Fitting a helical minibinder to the sheet of a BamE domain protein

A beta sheet with exposed leucines and isoleucines poses a problem of fit. Burying such side chains releases ordered water, but nonpolar contacts have little directionality, so a binder must find its position through shape and through any polar groups nearby. The target here, an outer membrane protein assembly factor BamE domain-containing protein from Nevskia, presented such a surface.

Target sequence: MNAFRAVTLAGVFALAACSSKVTPENYDKIGPGMSRAEVHAILGKPDDVNAEDIGGLLSLSKERWHAGKKVLTVTYGNDSVALKSFETESDTPK

Starting minibinder, 92 residues: SEFKRLVEEILDILEELIEELDEDDENYKPVKAVKEIIEEMLEAYDGGEEDERIIKEFIRLVVKAFKKKKGISKKRVNRLERVYKKLDKAPN

This is the structural model for those sequences.
Amino acid sequence: MNAFRAVTLAGVFALAACSSKVTPENYDKIGPGMSRAEVHAILGKPDDVNAEDIGGLLSLSKERWHAGKKVLTVTYGNDSVALKSFETESDTPK
Amino acid sequence: SEFKRLVEEILDILEELIEELDEDDENYKPVKAVKEIIEEMLEAYDGGEEDERIIKEFIRLVVKAFKKKKGISKKRVNRLERVYKKLDKAPN
Repeated sequence: MNAFRAVTLAGVFALAACSSKVTPENYDKIGPGMSRAEVHAILGKPDDVNAEDIGGLLSLSKERWHAGKKVLTVTYGNDSVALKSFETESDTPK
Repeated sequence: SEFKRLVEEILDILEELIEELDEDDENYKPVKAVKEIIEEMLEAYDGGEEDERIIKEFIRLVVKAFKKKKGISKKRVNRLERVYKKLDKAPN
């Protein structure tokens, strides 16, 4: 009757396994016109989200993922990828 | 290129809109965000047809949204629409 002790350690391992999917390989998979849901399936949850709604017809959003000093940015118009970039933060002062 | 020049004209009109808005106006942030997105799109633009299609579609949505939005200059929006129509017809 000792089957349940290993389950407690699995929770700790899950924390240690939380790593970013923000890699050059995954960045290359993102393309123009790709949906927000498809991007999230590749990159996971964004670190930062800025969003604007204009006239109820246009939803603008910018999502950012950090990988050390590098930042992957995806910009959407109505949940469709319009732009992507993957740059070192210190090279873009703004 | 003719495409890039027309998009730059769009950006000029958006700057004029921003200059007409007080910073606390409800339209200031949205118009500024649109301009910044288009600037980034143009900066990333490499002459590809897919990029041109995406930029044209975004600007089309912007014009449509601004025509409905109260407090945005109709004169400026009409100018945006005229430039967009040229841009939509421009060859690669």

All structures and binding outcomes described here came from computation, not from experiment.

The starting binder used its second and third helices. From helix 2, Pro30 touched target Ile54, Ile37 covered target Leu60 and Thr75, Met41 met target Ala82 and Leu83, and Glu40 lay against target Leu83 while pairing with target Lys62. From helix 3, Phe58, Leu61, Ala65, Phe66 and Lys68 together covered target Ile54, Leu57, Leu58 and Leu60. The binder's own Ile54 rested on target Pro32. Each step mutated the best design so far, called the template, and was judged against it.

Step 1 combined Pro30Leu, Leu61His and Lys69Pro and was predicted to impair binding. The variant could not be placed reliably on the target, so its contacts were unknown. A polar histidine may have suited target Leu58 less well than leucine had, and proline may have strained the loop after helix 3, but neither effect was isolated. The starting design remained the template.

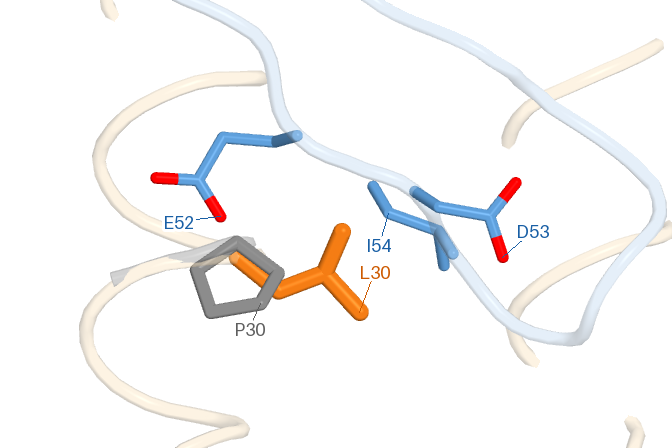
Pro30Leu near target Glu52, Asp53 and Ile54, with the variant laid onto the earlier pose, the old side chain gray, the new one orange and target residues blue. The close-ups each come from a single predicted structure, whose polar contacts are dashed; the discussion ignores those that don't recur across predictions.

Step 2 introduced Pro30Arg and Gly47Arg, and the predicted effect was strongly positive. Where proline had touched only target Ile54, Arg30 kept that contact, formed a salt bridge with target Glu52 and hydrogen-bonded to the backbone of target Asp53. Arginine suits such a strand because its hydrocarbon stem can cover a nonpolar residue while its charged tip reaches an acid. Binder Ile54 also gained contact with target Gly33. Since position 47 made no lasting contact, Arg30 was the likelier cause. Both mutations entered the template.

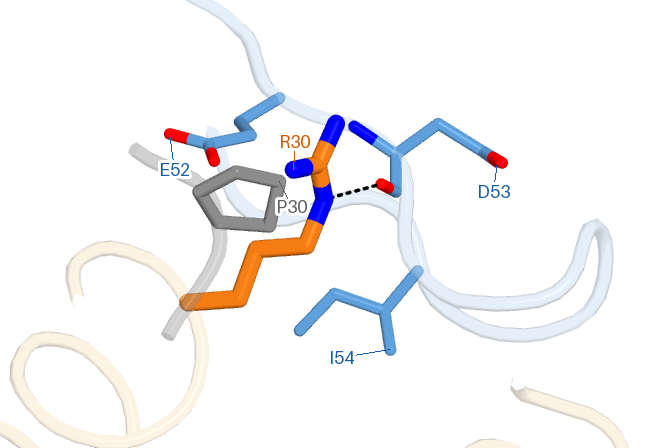
Pro30Arg beside target Glu52, Asp53 and Ile54.

In step 3, Ile54Pro, Leu61Met and Ala90Val were computed to be highly unfavorable and were discarded. Binder Pro54 still met target Pro32 but lost Gly33, while Met61 reached target Asn78 as well as Leu58. Position 90 stayed clear of the target. Binder Glu50, Phe58 and Ala65 each lost a contact, although Glu40 gained a salt bridge to target Lys62. Proline lacks the amide hydrogen used in helical bonding and may have distorted helix 3.

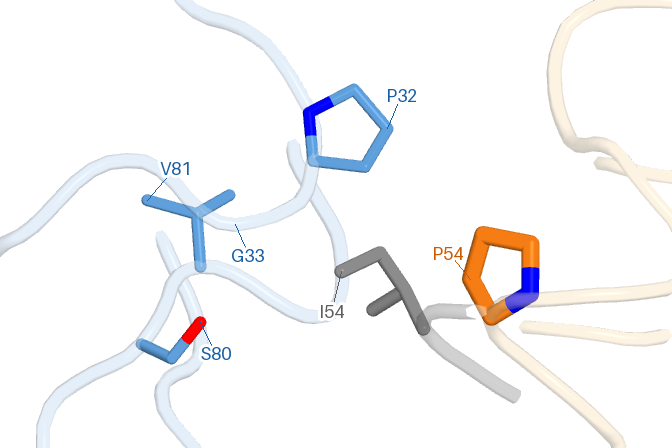
Binder Ile54Pro with target Pro32, Gly33, Ser80 and Val81.

The variant of step 4, carrying Glu20Ala, Glu26Val and Lys29Arg, was predicted to bind worse. These positions, in helix 1, the following loop and helix 2, had no persistent contact with the target before or after mutation. The contacts therefore did not explain the loss, and the template stood.

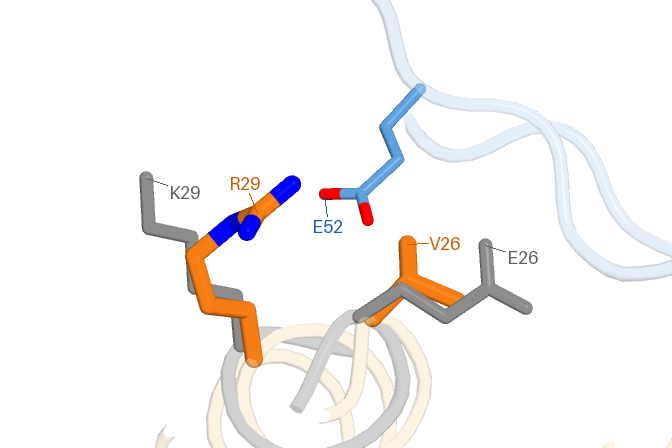
Lys29Arg and Glu26Val, shown with target Glu52.

Step 5 made Arg30Ala, Phe58Leu and Phe66Asn, which were predicted to diminish binding greatly. Ala30 still touched target Ile54 but gave up the polar links to Glu52 and Asp53. The smaller leucine at binder position 58 kept target Leu58 while losing Leu60 and Gly77, and Asn66 only grazed target Ile54, which the aromatic ring had covered. Each mutation removed contacts, so the blame could not be apportioned. None was kept.

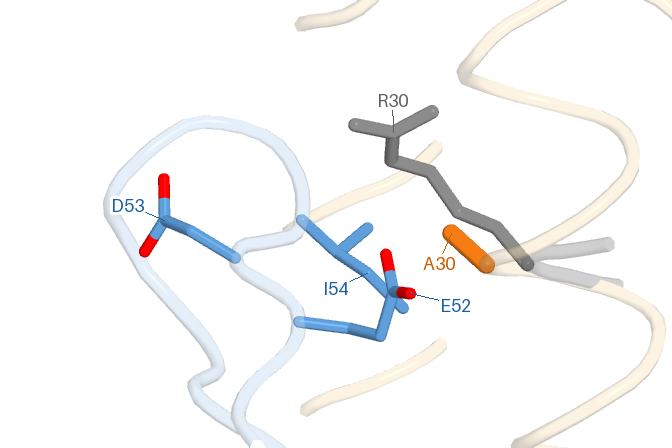
Arg30Ala opposite target Glu52, Asp53 and Ile54.

For Glu40Thr and Lys68Arg in step 6, the predicted effect was negative. Threonine lay against target Leu83 as glutamate had, and Arg68 retained target Leu57 while adding a hydrogen bond to the backbone of target Gly55. These contacts offered no clear cause, although threonine, branched at its beta carbon, tends to destabilize helices. The pair was dropped.

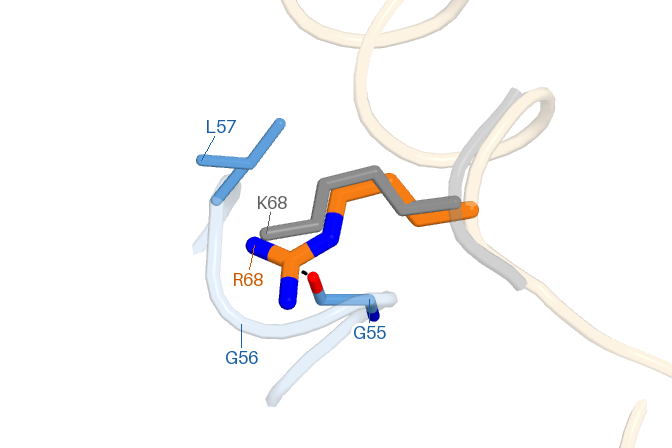
Lys68Arg near target Gly55, Gly56 and Leu57.

Step 7 brought Leu11Ile, Glu15Gln and Lys69Leu and was predicted to improve binding. The two helix 1 positions lay outside the interface. In the loop after helix 3, Lys69 had only brushed target Gly55, whereas Leu69 settled against target Ile54. Binder Lys68 gained contact with target Gly55, and Arg30 lost its backbone hydrogen bond. Fuller burial of the target isoleucine was a plausible source of the gain, though it was not tested alone. All three mutations joined the template.

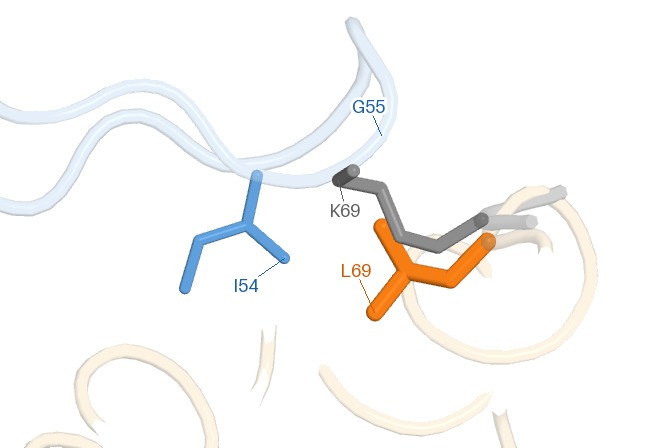
Lys69Leu beside target Ile54 and Gly55.

With Glu40Asp and Glu50Ala, the design in step 8 was predicted to bind far worse and was set aside. Asp40 exchanged contact with target Leu83 for a salt bridge to target Lys62. In the loop before helix 3, Ala50 no longer reached target Pro32, and neighboring Asp51 lost it too. Binder Ile54 and Phe58 parted from target Gly33 and Gly77, respectively, although Arg30 recovered its backbone hydrogen bond. The new polar links apparently could not offset the lost packing.

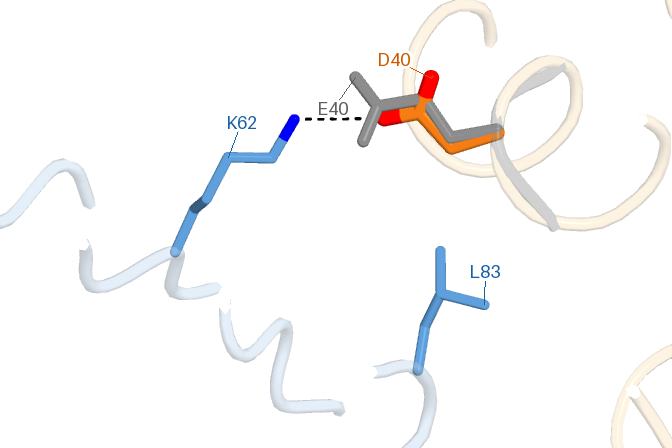
Glu40Asp with target Lys62 and Leu83, the old binder laid onto the new pose.

Step 9 paired Glu50Ala with Leu69Tyr and was computed to be strongly unfavorable. No dependable model of the complex emerged, and the template was retained. Alanine removed most of a side chain that had lain on target Pro32, and tyrosine may have been too bulky for the place of leucine at target Ile54. The recurrence of Glu50Ala in a large loss cast suspicion on it without clearing the tyrosine.

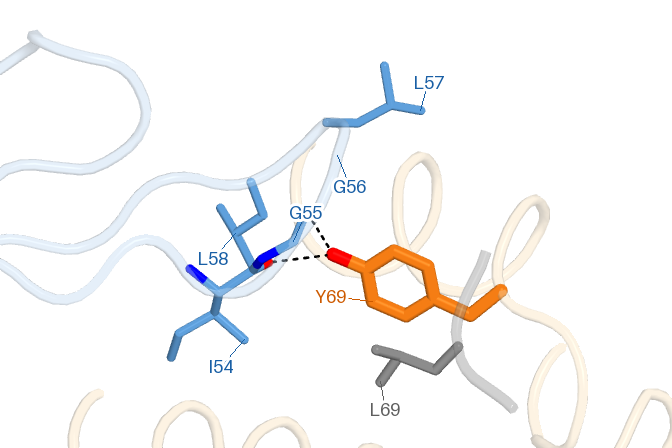
Leu69Tyr with the target segment from Ile54 to Leu58.

In step 10, Lys4Ala, Lys29Arg and Lys68Arg left predicted binding about the same and were not adopted. Position 4 made no lasting contact. Arg29 turned a faint touch on target Glu52 into a salt bridge, and Arg68 added a hydrogen bond to the backbone of target Gly55. Polar groups must shed water to pair, which may explain why these additions brought no net gain.

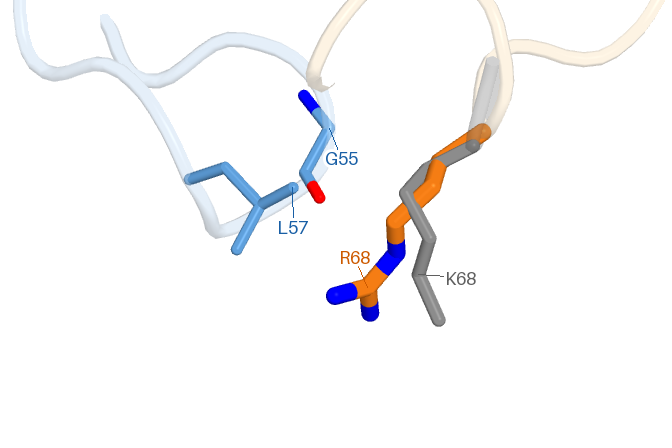
Lys68Arg alongside target Gly55 and Leu57.

Step 11 combined Ile54Pro, Leu61Met and Lys68Arg and was predicted to impair binding severely. Binder Pro54 lost both target Pro32 and Gly33, and Met61 only skimmed target Leu57, Leu58 and Asn78. Binder Asp51 and Phe58 also lost contacts, while Arg30 and Arg68 gained hydrogen bonds to the target backbone. Because Lys68Arg had just been tolerated, the two mutations shared with step 3 were the probable cause. The template was unchanged.

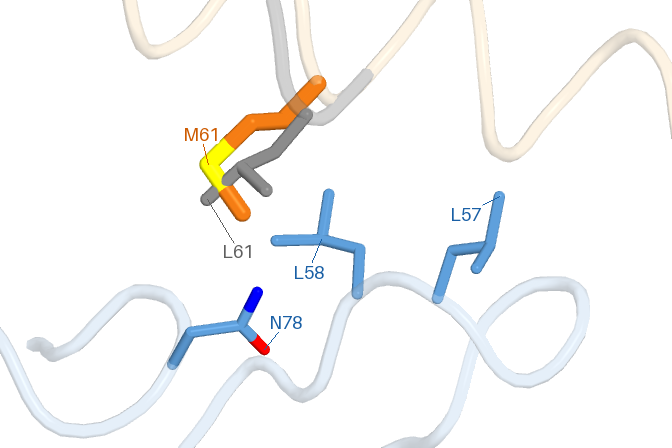
Leu61Met among target Leu57, Leu58 and Asn78.

The predicted effect of Leu17Met and Glu40Asp in step 12 was roughly neutral, and neither was kept. Position 17 in helix 1 stayed off the target, and Asp40 rested on target Leu83 as glutamate had. This tolerance of the shorter acid pointed to Glu50Ala as the main liability in step 8.

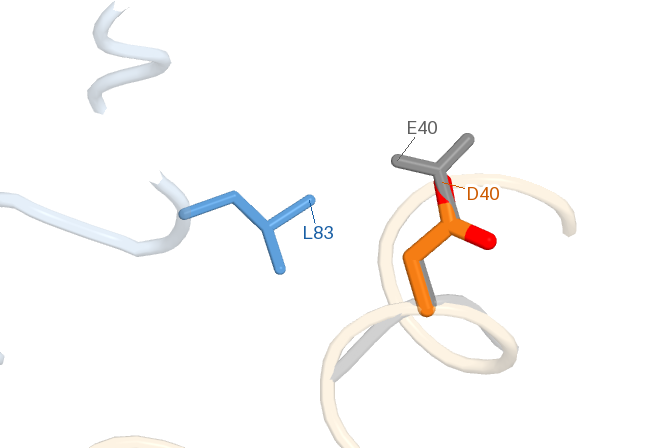
Glu40Asp next to target Leu83.

Step 13 tried Glu40Asp with Ile72Leu, and predicted binding hardly moved. Asp40 again preserved the contact with target Leu83, and loop position 72 engaged the target with neither side chain. The template stood, with further evidence that either acid could serve at position 40.

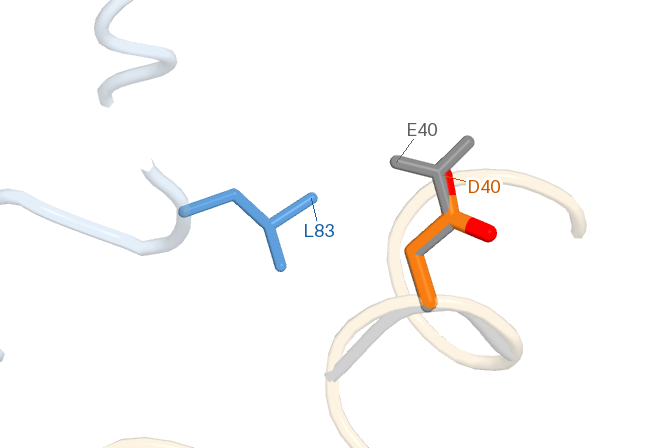
Target Leu83 and the binder mutation Glu40Asp.

Glu49Lys and Lys68Arg, in step 14, were computed to be about neutral and were not carried forward. Loop residue 49 only grazed target Pro32 whatever its charge, suggesting that it mattered less than its neighbor Glu50. Arg68 lay against target Gly55 and Leu57 much as lysine had, presumably because both offer a long hydrocarbon stem.

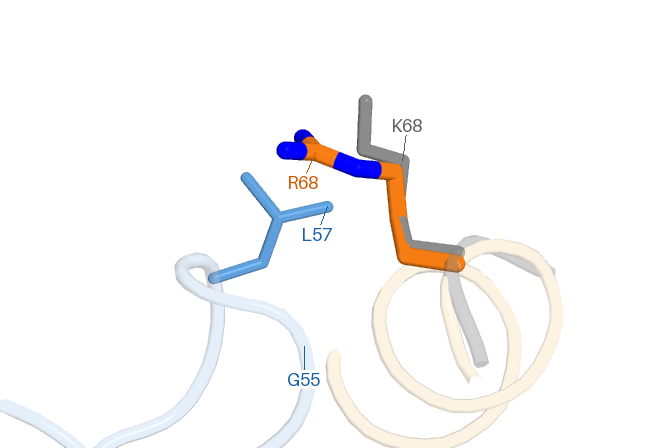
Lys68Arg beside target Gly55 and Leu57.

Step 15 exchanged basic residues through Lys29Arg, Arg53Lys and Lys68Arg, and the variant was predicted to bind about as well as the template, which stayed. Binder position 53 in helix 3 had no stable target contact. As in step 10, Arg29 paired with target Glu52 and Arg68 bonded to the backbone of target Gly55, again without evident benefit.

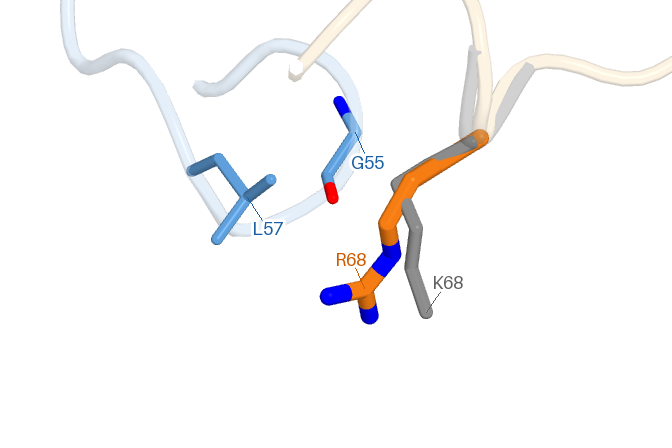
Target Gly55 and Leu57 with the binder mutation Lys68Arg.

In step 16, Glu57His and Leu61Met were predicted to diminish binding sharply and were rejected. Binder position 57 stayed out of the interface, while Met61 traded firm contact with target Leu58 for glancing ones with Leu57, Leu58 and Asn78. Branched leucine probably fitted this spot better than flexible methionine. Leu61Met had also accompanied the large losses of steps 3 and 11, but an effect of histidine on helix 3 could not be excluded.

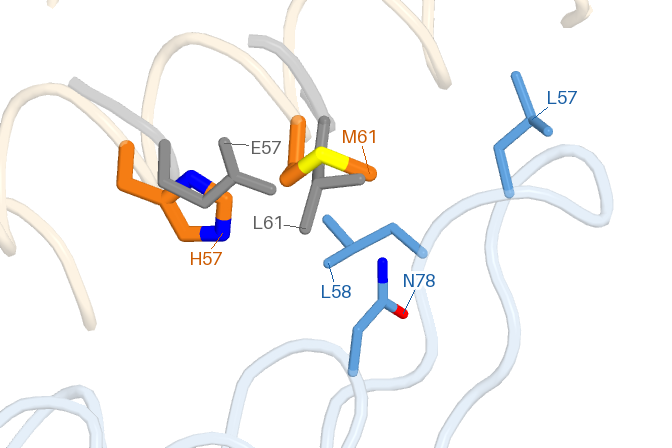
Leu61Met and Glu57His with target Leu57, Leu58 and Asn78.

Step 17 introduced Val34Trp, Met41Leu and Asp51Met, with a strongly negative predicted effect. The variant had no reliable bound position and was discarded. In the template, Val34 of helix 2 lightly touched target Ile54 and Leu60, Met41 covered target Ala82 and Leu83, and Asp51 met target Pro32. Tryptophan may have crowded the interface, but either of the other mutations could have contributed.

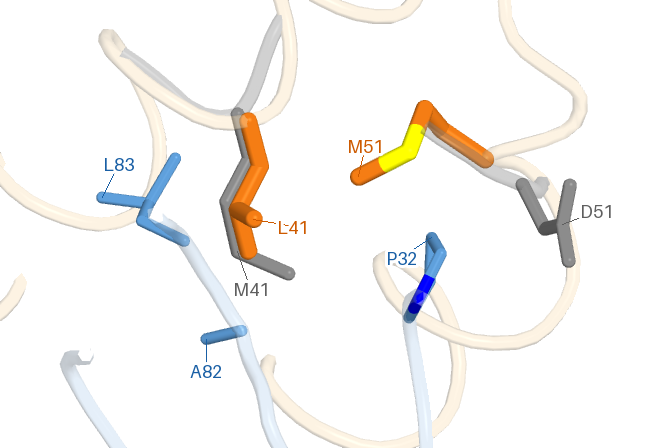
Met41Leu and Asp51Met with target Pro32, Ala82 and Leu83, the variant laid onto the earlier pose.

Arg30His and Ala65Arg, in step 18, were computed to be very unfavorable and were not retained. His30 kept target Ile54 but replaced the salt bridge to target Glu52 with a hydrogen bond. Alanine at position 65 had touched only target Ile54, whereas arginine also bonded to that residue's backbone and spread over target Gly55, Leu57 and Leu58. Meanwhile binder Asp51, Phe66 and Lys68 each lost a contact. The missing charge pair, displacement by the bulky arginine, or both may have been responsible.

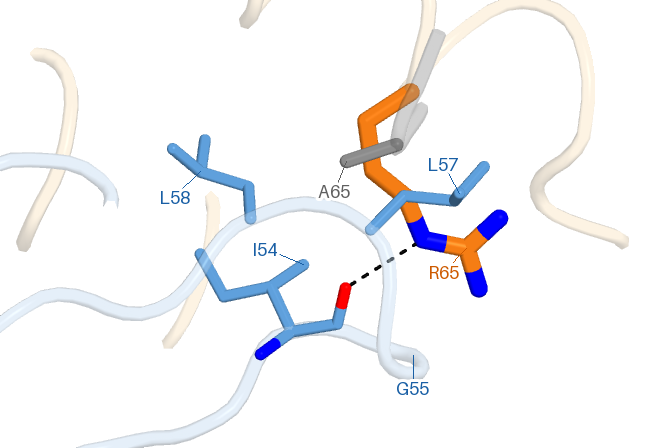
Ala65Arg with target Ile54, Gly55, Leu57 and Leu58.

The best design was the template from step 7, carrying Leu11Ile, Glu15Gln, Pro30Arg, Gly47Arg and Lys69Leu. It was predicted to bind far better than the starting design, and its interface was modelled with confidence.

Final sequence: SEFKRLVEEIIDILQELIEELDEDDENYKRVKAVKEIIEEMLEAYDRGEEDERIIKEFIRLVVKAFKKLKGISKKRVNRLERVYKKLDKAPN

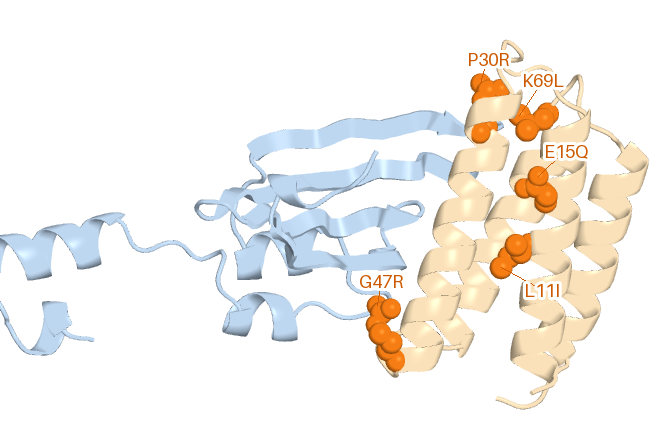
The final complex, with the target pale blue, the binder pale orange and side chains that differ from the start as orange spheres.

For this target, the predictions favored a closely fitted nonpolar face with a well-placed charge pair. On helix 2, that meant arginine at position 30 to reach target Glu52, and hydrophobic Ile37 and Met41 over target Leu60, Thr75, Ala82 and Leu83, with either acid at position 40. Helix 3 and the following loop supplied aromatic Phe58 and branched Leu61 against target Leu58, and small Ala65, aromatic Phe66 and aliphatic Leu69 around target Ile54. Binder Glu50, Asp51 and Ile54 held the target loop at Pro32.

Since mutations came in groups, the cautions remain inferences. The predictions disfavored proline at binder position 54, methionine or histidine at 61, shortened side chains at 30, 50, 58 and 66, and added bulk at 34, 65 and 69. Extra polar bonds from positions 29 and 68 brought no clear predicted gain. The favored designs kept the salt bridge from Arg30 and preserved packing across the whole site, from target Pro32 to target Ile54.